Biochemist: The target is an Lrp family DNA-binding transcriptional regulator from Actinomycetota, possibly one domain of it.

Target sequence: MHPLRLDDLDRNIIARLVENGRESFAALGLRVGLSTAATKRRVDRLRAEGVIRRFTAEIEPTALGWTIEAFVELYCEGRVPPDGMRELALSIPEVSEAYTVTGEADGILLVRASDAAHFERVLGVIRNHPGVSRTRSAVVLSHL

Starting minibinder: MSEQQRDYFSWMQRVLAWLERNLEELAKIDNPRERRKFYEFIRPQIKVSKQLFERYRKEGLLTEENIREVDERLKRIERRFRELS

Here is the predicted structure of the unmutated complex.
Amino acid sequence: MHPLRLDDLDRNIIARLVENGRESFAALGLRVGLSTAATKRRVDRLRAEGVIRRFTAEIEPTALGWTIEAFVELYCEGRVPPDGMRELALSIPEVSEAYTVTGEADGILLVRASDAAHFERVLGVIRNHPGVSRTRSAVVLSHL
Amino acid sequence: MSEQQRDYFSWMQRVLAWLERNLEELAKIDNPRERRKFYEFIRPQIKVSKQLFERYRKEGLLTEENIREVDERLKRIERRFRELS
């Protein structure tokens, strides 16, 4: 992704879309001081350049049957190729994000599961994952 | 065999053992819906394991002997996976 020849109007458009991705070009234009057509052209350019990667929806996880969301810290031993570890972790469908991090843990996974029993099974597979010596879970109670 | 090749071979052996354990668990599932879910849970793990193996082979991180062993074991894993579908 290229950083970026974003002017102030582009930045204002982006800021508005972060708050409301369904704002019409007319409404967006009024807020940033552009015609509907000029606003559309800018949004189209931002999409074509990859600055706006996609428009999407954030879905309540429980509507999809996911009642557990957790950050799972990985503590690894020794001779583990980092890229192989990450790719294998992401091969687990319930793992939606995986990161190597600084600090005590070696990695952090974002895990979603339908219930506590499902989560326990996923943790079992993660704990047995090649190179992982132990895990530490923090179940998400709410989003702030 | 270099120390690096030994480390990568040991890692691949652990990956293969992990896949084999998951297949053993799959084989124990009687409920058809849960079995299908676990089957689809395993599929991407096999795919990524094959990709890692191919990369390590291509980069010279495994000896010819190690490549032969991993390849044969991975083929057995894939065959077993298809049989459990």

Structural biologist: All structures and binding changes here are computational predictions, unconfirmed by measurement.

Biochemist: What does p.Arg55Tyr do in the binder's second helix?

Structural biologist: It gives a predicted loss against the starting design. Binder Arg55 forms a salt bridge with target Glu87, and with tyrosine there the binder cannot be placed reliably. A neutral ring cannot replace that charge pairing, which may explain the loss.

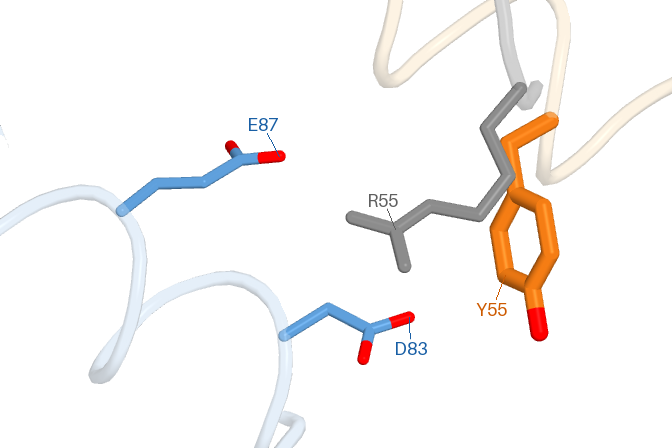
Here p.Arg55Tyr appears with target Asp83 and Glu87, the old side chain gray, the new one orange and target residues blue. Dashes in these pictures mark polar contacts in a single prediction; a bond that most other predictions lack is treated as absent in the text.

Biochemist: How about p.Glu3Gln with p.Arg21Pro, both in the first helix?

Structural biologist: The predicted effect is negative, so the start remains the running best. Binder Glu3 and Arg21 only graze target Arg79 and Asn128, respectively, yet the variant's placement is uncertain. Proline may disrupt the helix, though the mutations are not tested separately.

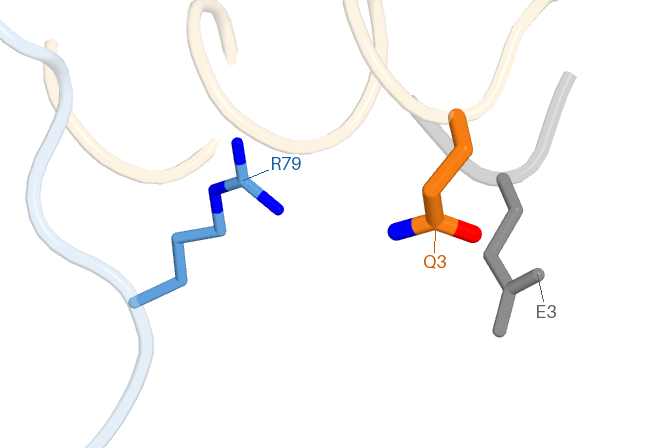
The p.Glu3Gln mutation is shown with target Arg79.

Biochemist: And p.Phe41Tyr, in the second helix?

Structural biologist: It is predicted to boost binding and becomes the running best. Phenylalanine lies against target Ile92, Pro93, Glu94 and Val125. Tyrosine keeps Pro93 and Val125 and hydrogen-bonds to Glu94, plausibly suiting a nonpolar patch with a polar rim. Elsewhere, binder Arg21 gains a hydrogen bond to target Asn128, while some first-helix packing disappears.

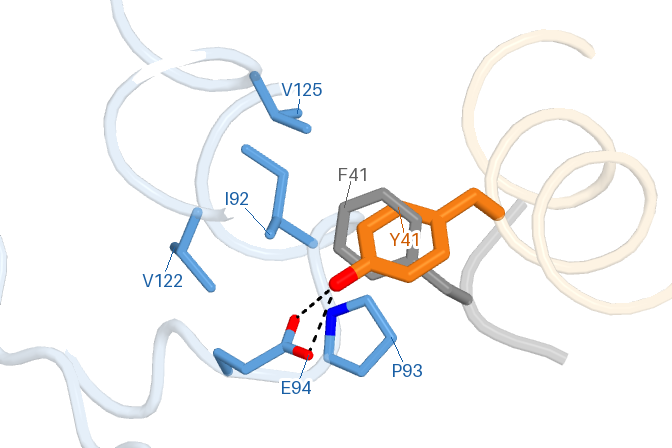
The p.Phe41Tyr mutation is shown with target Pro93, Glu94 and Val125.

Biochemist: What happens with p.Tyr56Phe, further along that helix?

Structural biologist: A predicted loss. Tyrosine brushes target Pro81 and Gly84, whereas phenylalanine settles against Pro81. However, binder Arg21 loses its hydrogen bonds to target Asn128, and binder Leu52 trades target Leu88 for Glu87, so the cost may be indirect.

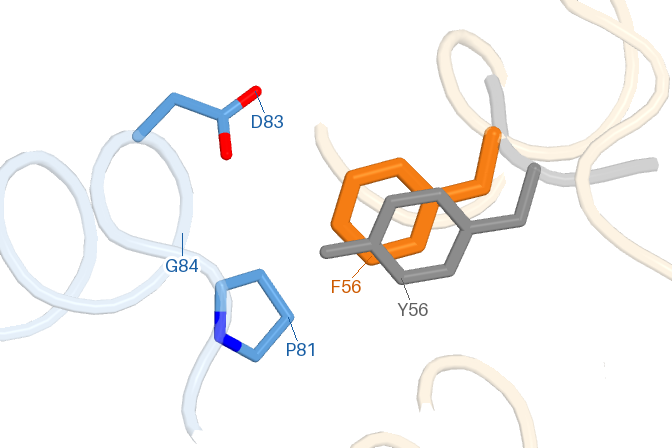
Target Pro81, Asp83 and Gly84 accompany p.Tyr56Phe.

Biochemist: Suppose p.Arg21Gln is paired with p.Leu52Lys?

Structural biologist: That variant is predicted to diminish binding greatly and has no dependable docking position. In the running best, binder Arg21 hydrogen-bonds to target Asn128, and second-helix Leu52 covers target Gly84 and Leu88. Shortening the hydrogen-bond donor or putting charge on a nonpolar surface could each be responsible.

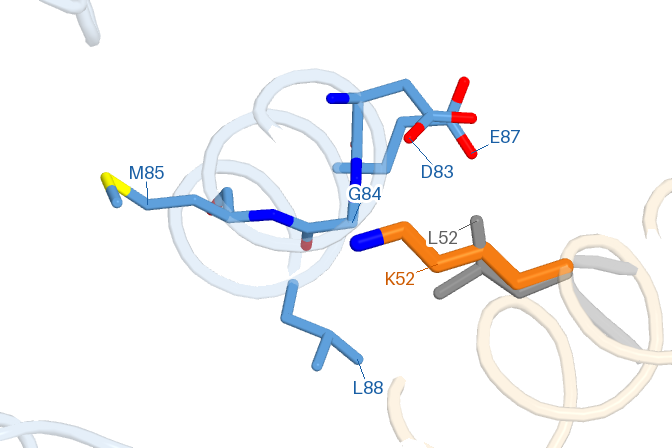
Laid onto the earlier pose, p.Leu52Lys appears with target Gly84, Glu87 and Leu88.

Biochemist: What about p.Arg14Gly in the first helix with p.Val48Phe in the second?

Structural biologist: The predicted loss is large, and the binder's position becomes unclear. Binder Arg14 had hydrogen-bonded to the target backbone at Glu77 and Arg79, while binder Val48 rested on target Glu87 and Leu88. Glycine removes those bonds and may loosen the helix; phenylalanine may be too bulky.

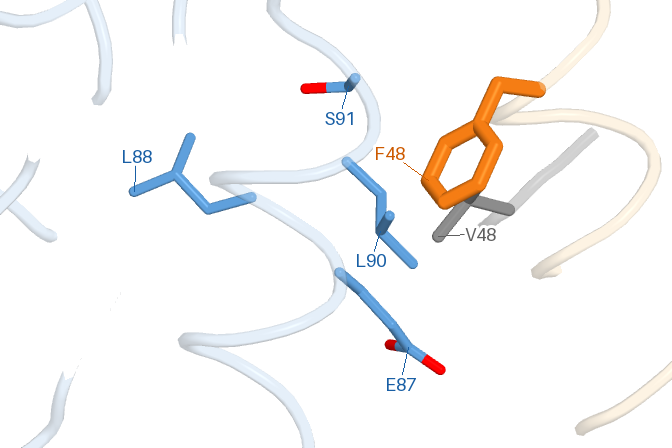
This view shows p.Val48Phe with target Glu87, Leu88, Leu90 and Ser91.

Biochemist: How does p.Pro44Lys fare in the second helix?

Structural biologist: Predicted binding is essentially unchanged, and proline stays. Lysine turns a glancing contact with target Ser91 into fuller packing. Binder Trp11 gains target His129 and Gly131, but it and binder Trp18 leave target Leu88, and binder Lys37 approaches the like-charged target Arg121. These changes may cancel.

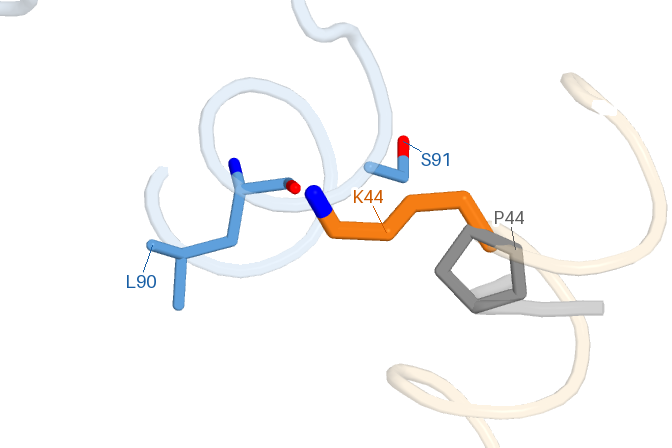
Target Leu90 and Ser91 are drawn with p.Pro44Lys.

Biochemist: And p.Asp7Glu with p.Arg14Leu, in the first helix?

Structural biologist: The predicted effect is strongly negative, with no trustworthy bound arrangement. Binder Asp7 had a salt bridge with target Arg79, beside the backbone bonds from binder Arg14. Glutamate keeps the charge but changes the reach, and leucine's side chain cannot hydrogen-bond. Either could matter.

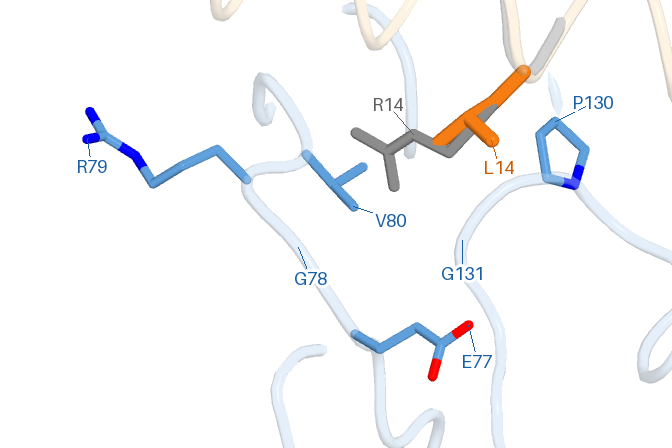
On the earlier pose, p.Arg14Leu is shown with target Glu77, Arg79 and Pro130.

Biochemist: What comes of p.Trp11Glu together with p.Pro44Leu?

Structural biologist: A large predicted loss, leaving the complex poorly defined. Trp11, in the binder's first helix, spans target Val80, Pro81, Gly84, Leu88 and Pro130, whereas binder Pro44 hardly reaches target Ser91. Replacing a broad ring with a charge on this nonpolar surface is a plausible cause, but leucine may contribute.

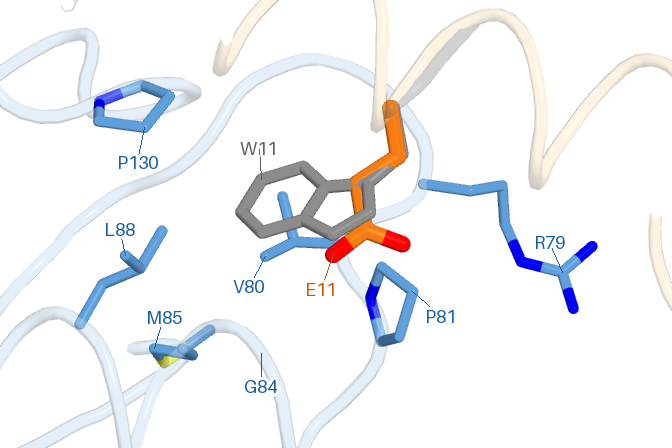
Overlaid on the earlier pose, p.Trp11Glu appears with target Val80, Pro81, Leu88 and Pro130.

Biochemist: What does p.Trp18Phe do in the first helix?

Structural biologist: It brings a predicted gain and is carried forward alongside Tyr41. The smaller ring keeps target Asn128, His129 and Pro130, giving up Leu88 and a backbone hydrogen bond to Asn128. Binder Leu52 and Tyr56 now reach target Asp83, the tyrosine with a hydrogen bond. Perhaps the compact ring lets the helices seat better.

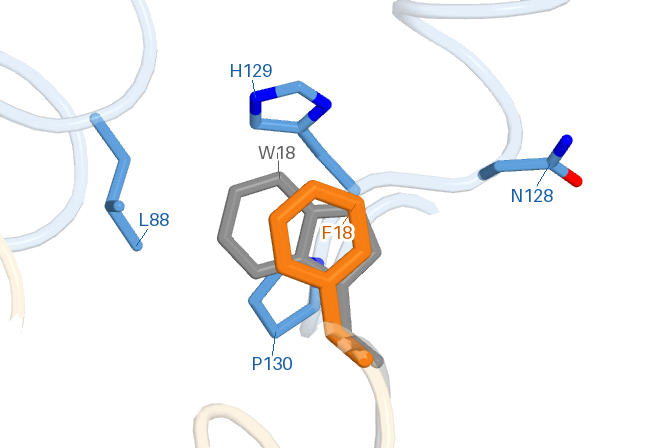
This close-up shows p.Trp18Phe with target Leu88, Asn128, His129 and Pro130.

Biochemist: How about p.Tyr8Gly plus p.Tyr41Arg?

Structural biologist: Together they are predicted to diminish binding sharply, and no clear placement emerges. Binder Tyr8, in the first helix, had leaned on target Pro81, while binder Tyr41 met target Pro93, Val125 and Glu94. Glycine strips away a ring, and arginine brings charge to a largely nonpolar patch; their effects cannot be separated.

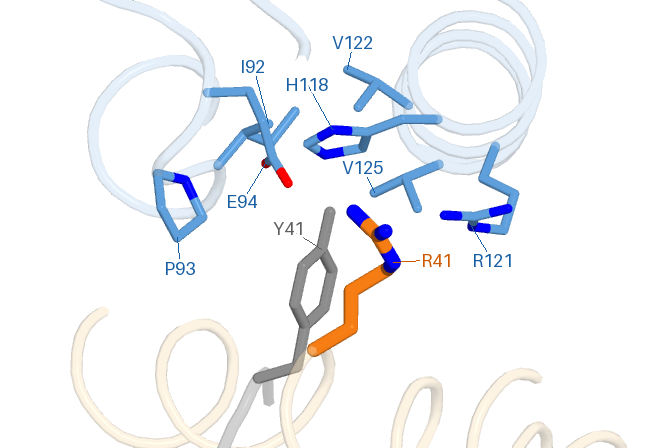
The p.Tyr41Arg mutation appears with target Pro93, Glu94, Arg121 and Val125.

Biochemist: And p.Tyr56Glu alone?

Structural biologist: Its predicted effect is strongly negative, with the docking unresolved. Binder Tyr56 lies against target Asp83 and hydrogen-bonds to it. Glutamate would put a negative charge beside another, so repulsion probably compounds the loss of the ring.

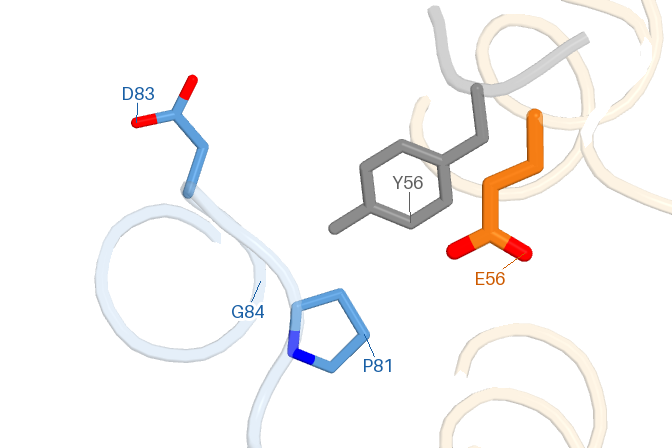
Target Pro81, Asp83 and Gly84 are shown with p.Tyr56Glu.

Biochemist: What about p.Phe18Gln?

Structural biologist: The predicted loss is large, and the variant finds no reliable seat. Phenylalanine covers target Asn128, His129 and Pro130, as tryptophan did. Flexible, polar glutamine presumably cannot supply the flat surface both rings offer.

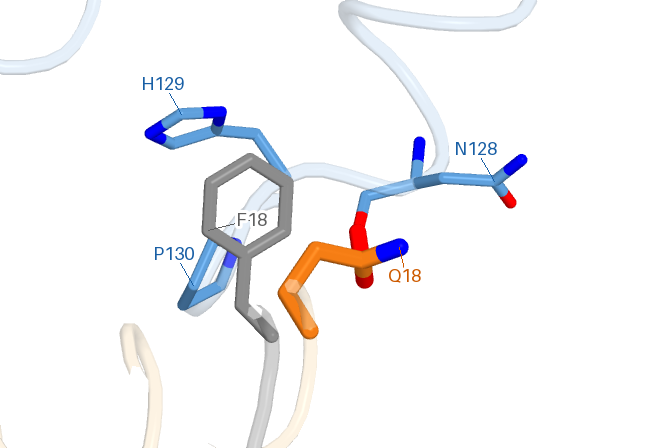
The p.Phe18Gln mutation is drawn with target Asn128, His129 and Pro130.

Biochemist: How does p.Tyr8Glu with p.Phe18Tyr turn out?

Structural biologist: It is predicted to diminish binding greatly, and the bound geometry is uncertain. Glutamate removes the ring beside target Pro81, while tyrosine adds a hydroxyl near target Asn128, His129 and Pro130. That hydroxyl may fit poorly, but this pair cannot establish it.

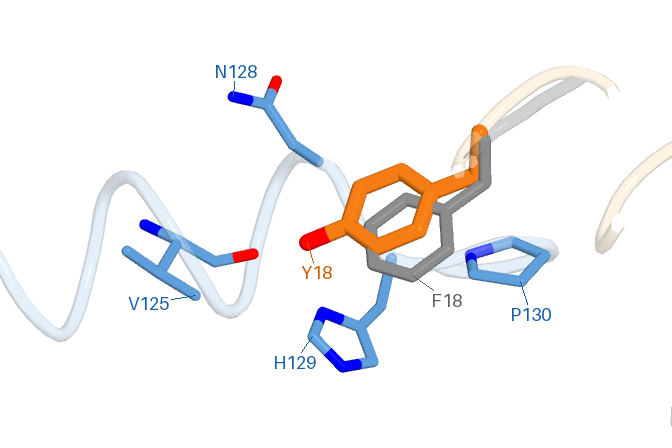
Placed on the earlier pose, p.Phe18Tyr appears with target Val125, Asn128, His129 and Pro130.

Biochemist: And p.Val15Thr in the first helix with p.Ser49Ala in the second?

Structural biologist: A large predicted loss. Binder Val15 rests on target Pro130, whereas threonine only skims target Leu88; alanine loses serine's faint contact with Leu88. Binder Trp11 and Leu52 also let go of that leucine, and Leu52 leaves target Asp83. These small substitutions seem to loosen packing more widely.

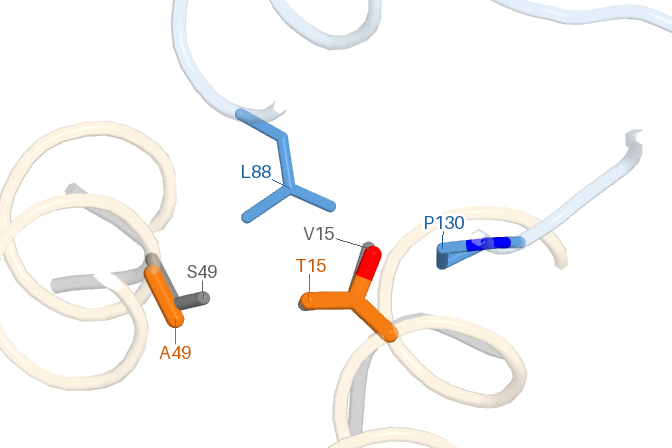
Both p.Val15Thr and p.Ser49Ala are shown with target Leu88 and Pro130.

Biochemist: What follows from p.Asp7Phe with p.Lys37Arg?

Structural biologist: The predicted effect is positive, and both join the running best. Binder Phe7 gives up the salt bridge to target Arg79 but lies against both Arg79 and Pro81, surfaces that can suit a ring. In the second helix, Lys37 had no steady target contact, while Arg37 approaches the positive target Arg121, hardly an obvious benefit. Binder Val15 and Leu52 lose some packing. The new ring may help, but neither mutation is isolated.

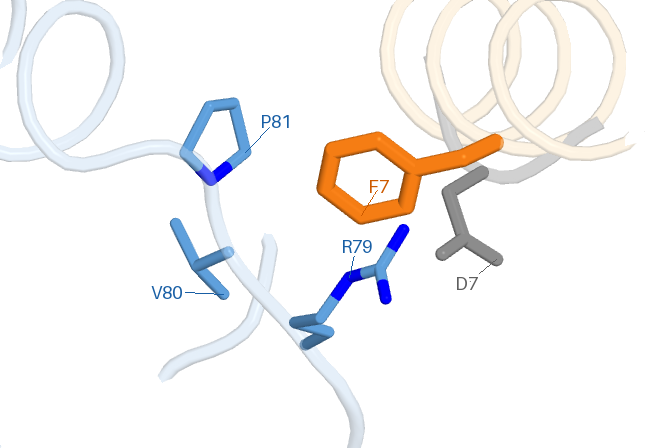
Target Arg79, Val80 and Pro81 accompany p.Asp7Phe.

Biochemist: How about p.Arg14Trp?

Structural biologist: It gives a large predicted loss, without a convincing bound position. Binder Arg14 hydrogen-bonds to the backbone of target Arg79, and a rigid, bulky ring probably cannot reproduce its reach and polar tip. That fits the earlier losses involving glycine and leucine here.

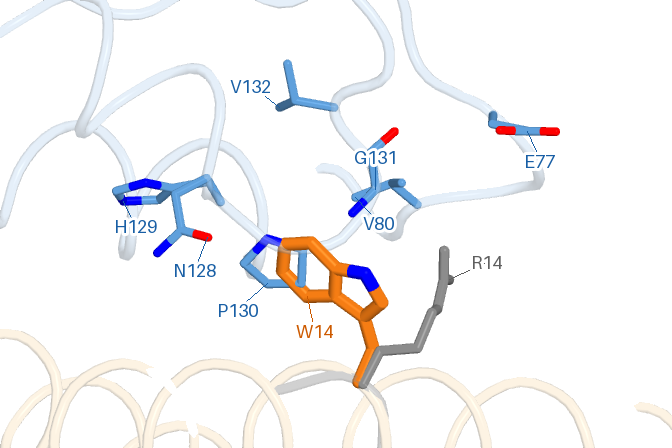
Superimposed on the earlier pose, p.Arg14Trp appears with target Glu77, Val80 and Pro130.

Biochemist: What do p.Tyr41Leu and p.Pro44Gln do together?

Structural biologist: They are predicted to boost binding, and both are kept. Binder Leu41 gives up tyrosine's hydrogen bond to target Glu94 and sits against Pro93 and Val125. Binder Gln44 retains proline's contact with target Ser91, adds Pro93 and hydrogen-bonds to the Leu90 backbone. Removing proline may also steady the helix.

The binder shifts too: its Phe7, Trp11 and Arg14 gain target Val80, Gly131 and Pro130, respectively. Binder Trp11 leaves target Gly84 and Leu88, and binder Arg37 moves away from target Arg121. The credit belongs to the pair.

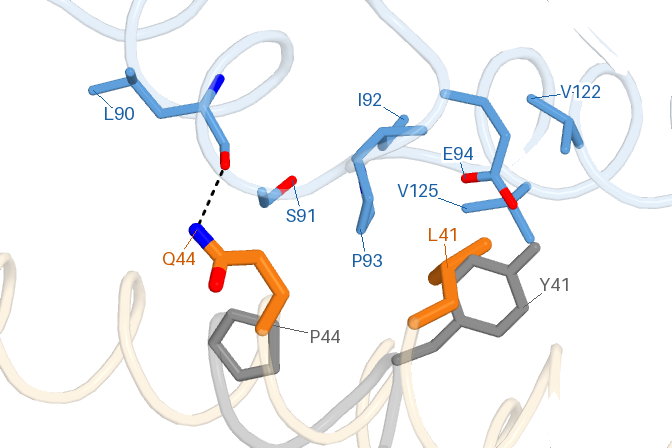
Both p.Tyr41Leu and p.Pro44Gln appear with target Leu90, Ser91, Pro93, Glu94 and Val125.

Biochemist: And p.Ile67Ala, in the third helix?

Structural biologist: The predicted effect is roughly neutral, so isoleucine stays. Neither side chain makes lasting contact with the target, which probably explains it.

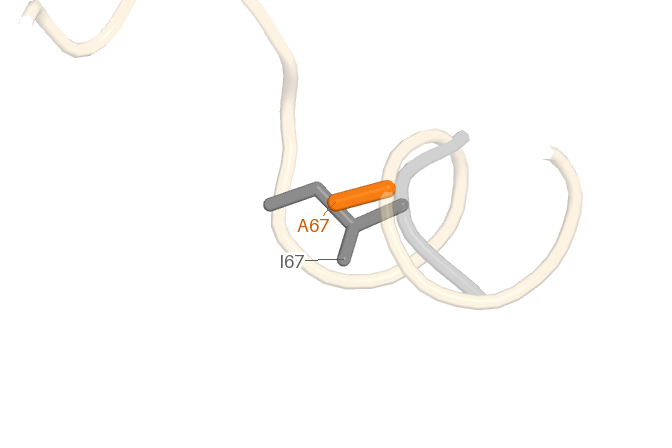
The p.Ile67Ala mutation is shown with no target residue near enough to draw.

Biochemist: Which design is best overall?

Structural biologist: The one carrying p.Asp7Phe, p.Trp18Phe, p.Lys37Arg, p.Phe41Leu and p.Pro44Gln relative to the start. It shows a large predicted gain over that design, with a confidently modelled interface.

Its sequence: MSEQQRFYFSWMQRVLAFLERNLEELAKIDNPRERRRFYELIRQQIKVSKQLFERYRKEGLLTEENIREVDERLKRIERRFRELS

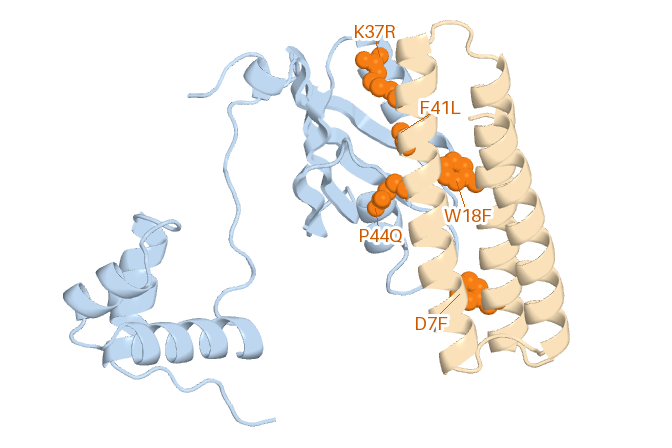
The whole final complex shows the target in pale blue, the binder in pale orange and side chains differing from the start as orange spheres.

Biochemist: So what does this target want from a binder?

Structural biologist: The predictions favor aromatic rings from the first helix laid around the target's loop prolines. Binder Phe7 covers target Arg79 to Pro81, binder Trp11 spans target Pro81 and Pro130, and binder Phe18 meets target Val125 and Asn128 to Pro130. At position 18, phenylalanine is preferred to tryptophan and strongly to glutamine. Arginine is favored at 14, although it ends up against target Pro130 without its earlier backbone bonds.

On the second helix, they favor nonpolar side chains at 41, against target Pro93 and Val125, and at 48 and 52, around target Glu87. Polar partners flank these in the final model: binder Gln44 bonds to the target's Leu90 backbone, binder Arg37 to target Ser114, and binder Arg55 pairs with target Asp83. Tyrosine is preferred at 56.

They argue against an acid at binder position 56, a bulky ring at 14 and tyrosine at 55. With less certainty, because the mutations came in pairs, they also discourage charge at 11, 41 or 52, losing the ring at 8, extra bulk at 48, threonine at 15 with alanine at 49, and glycine or proline within the first helix.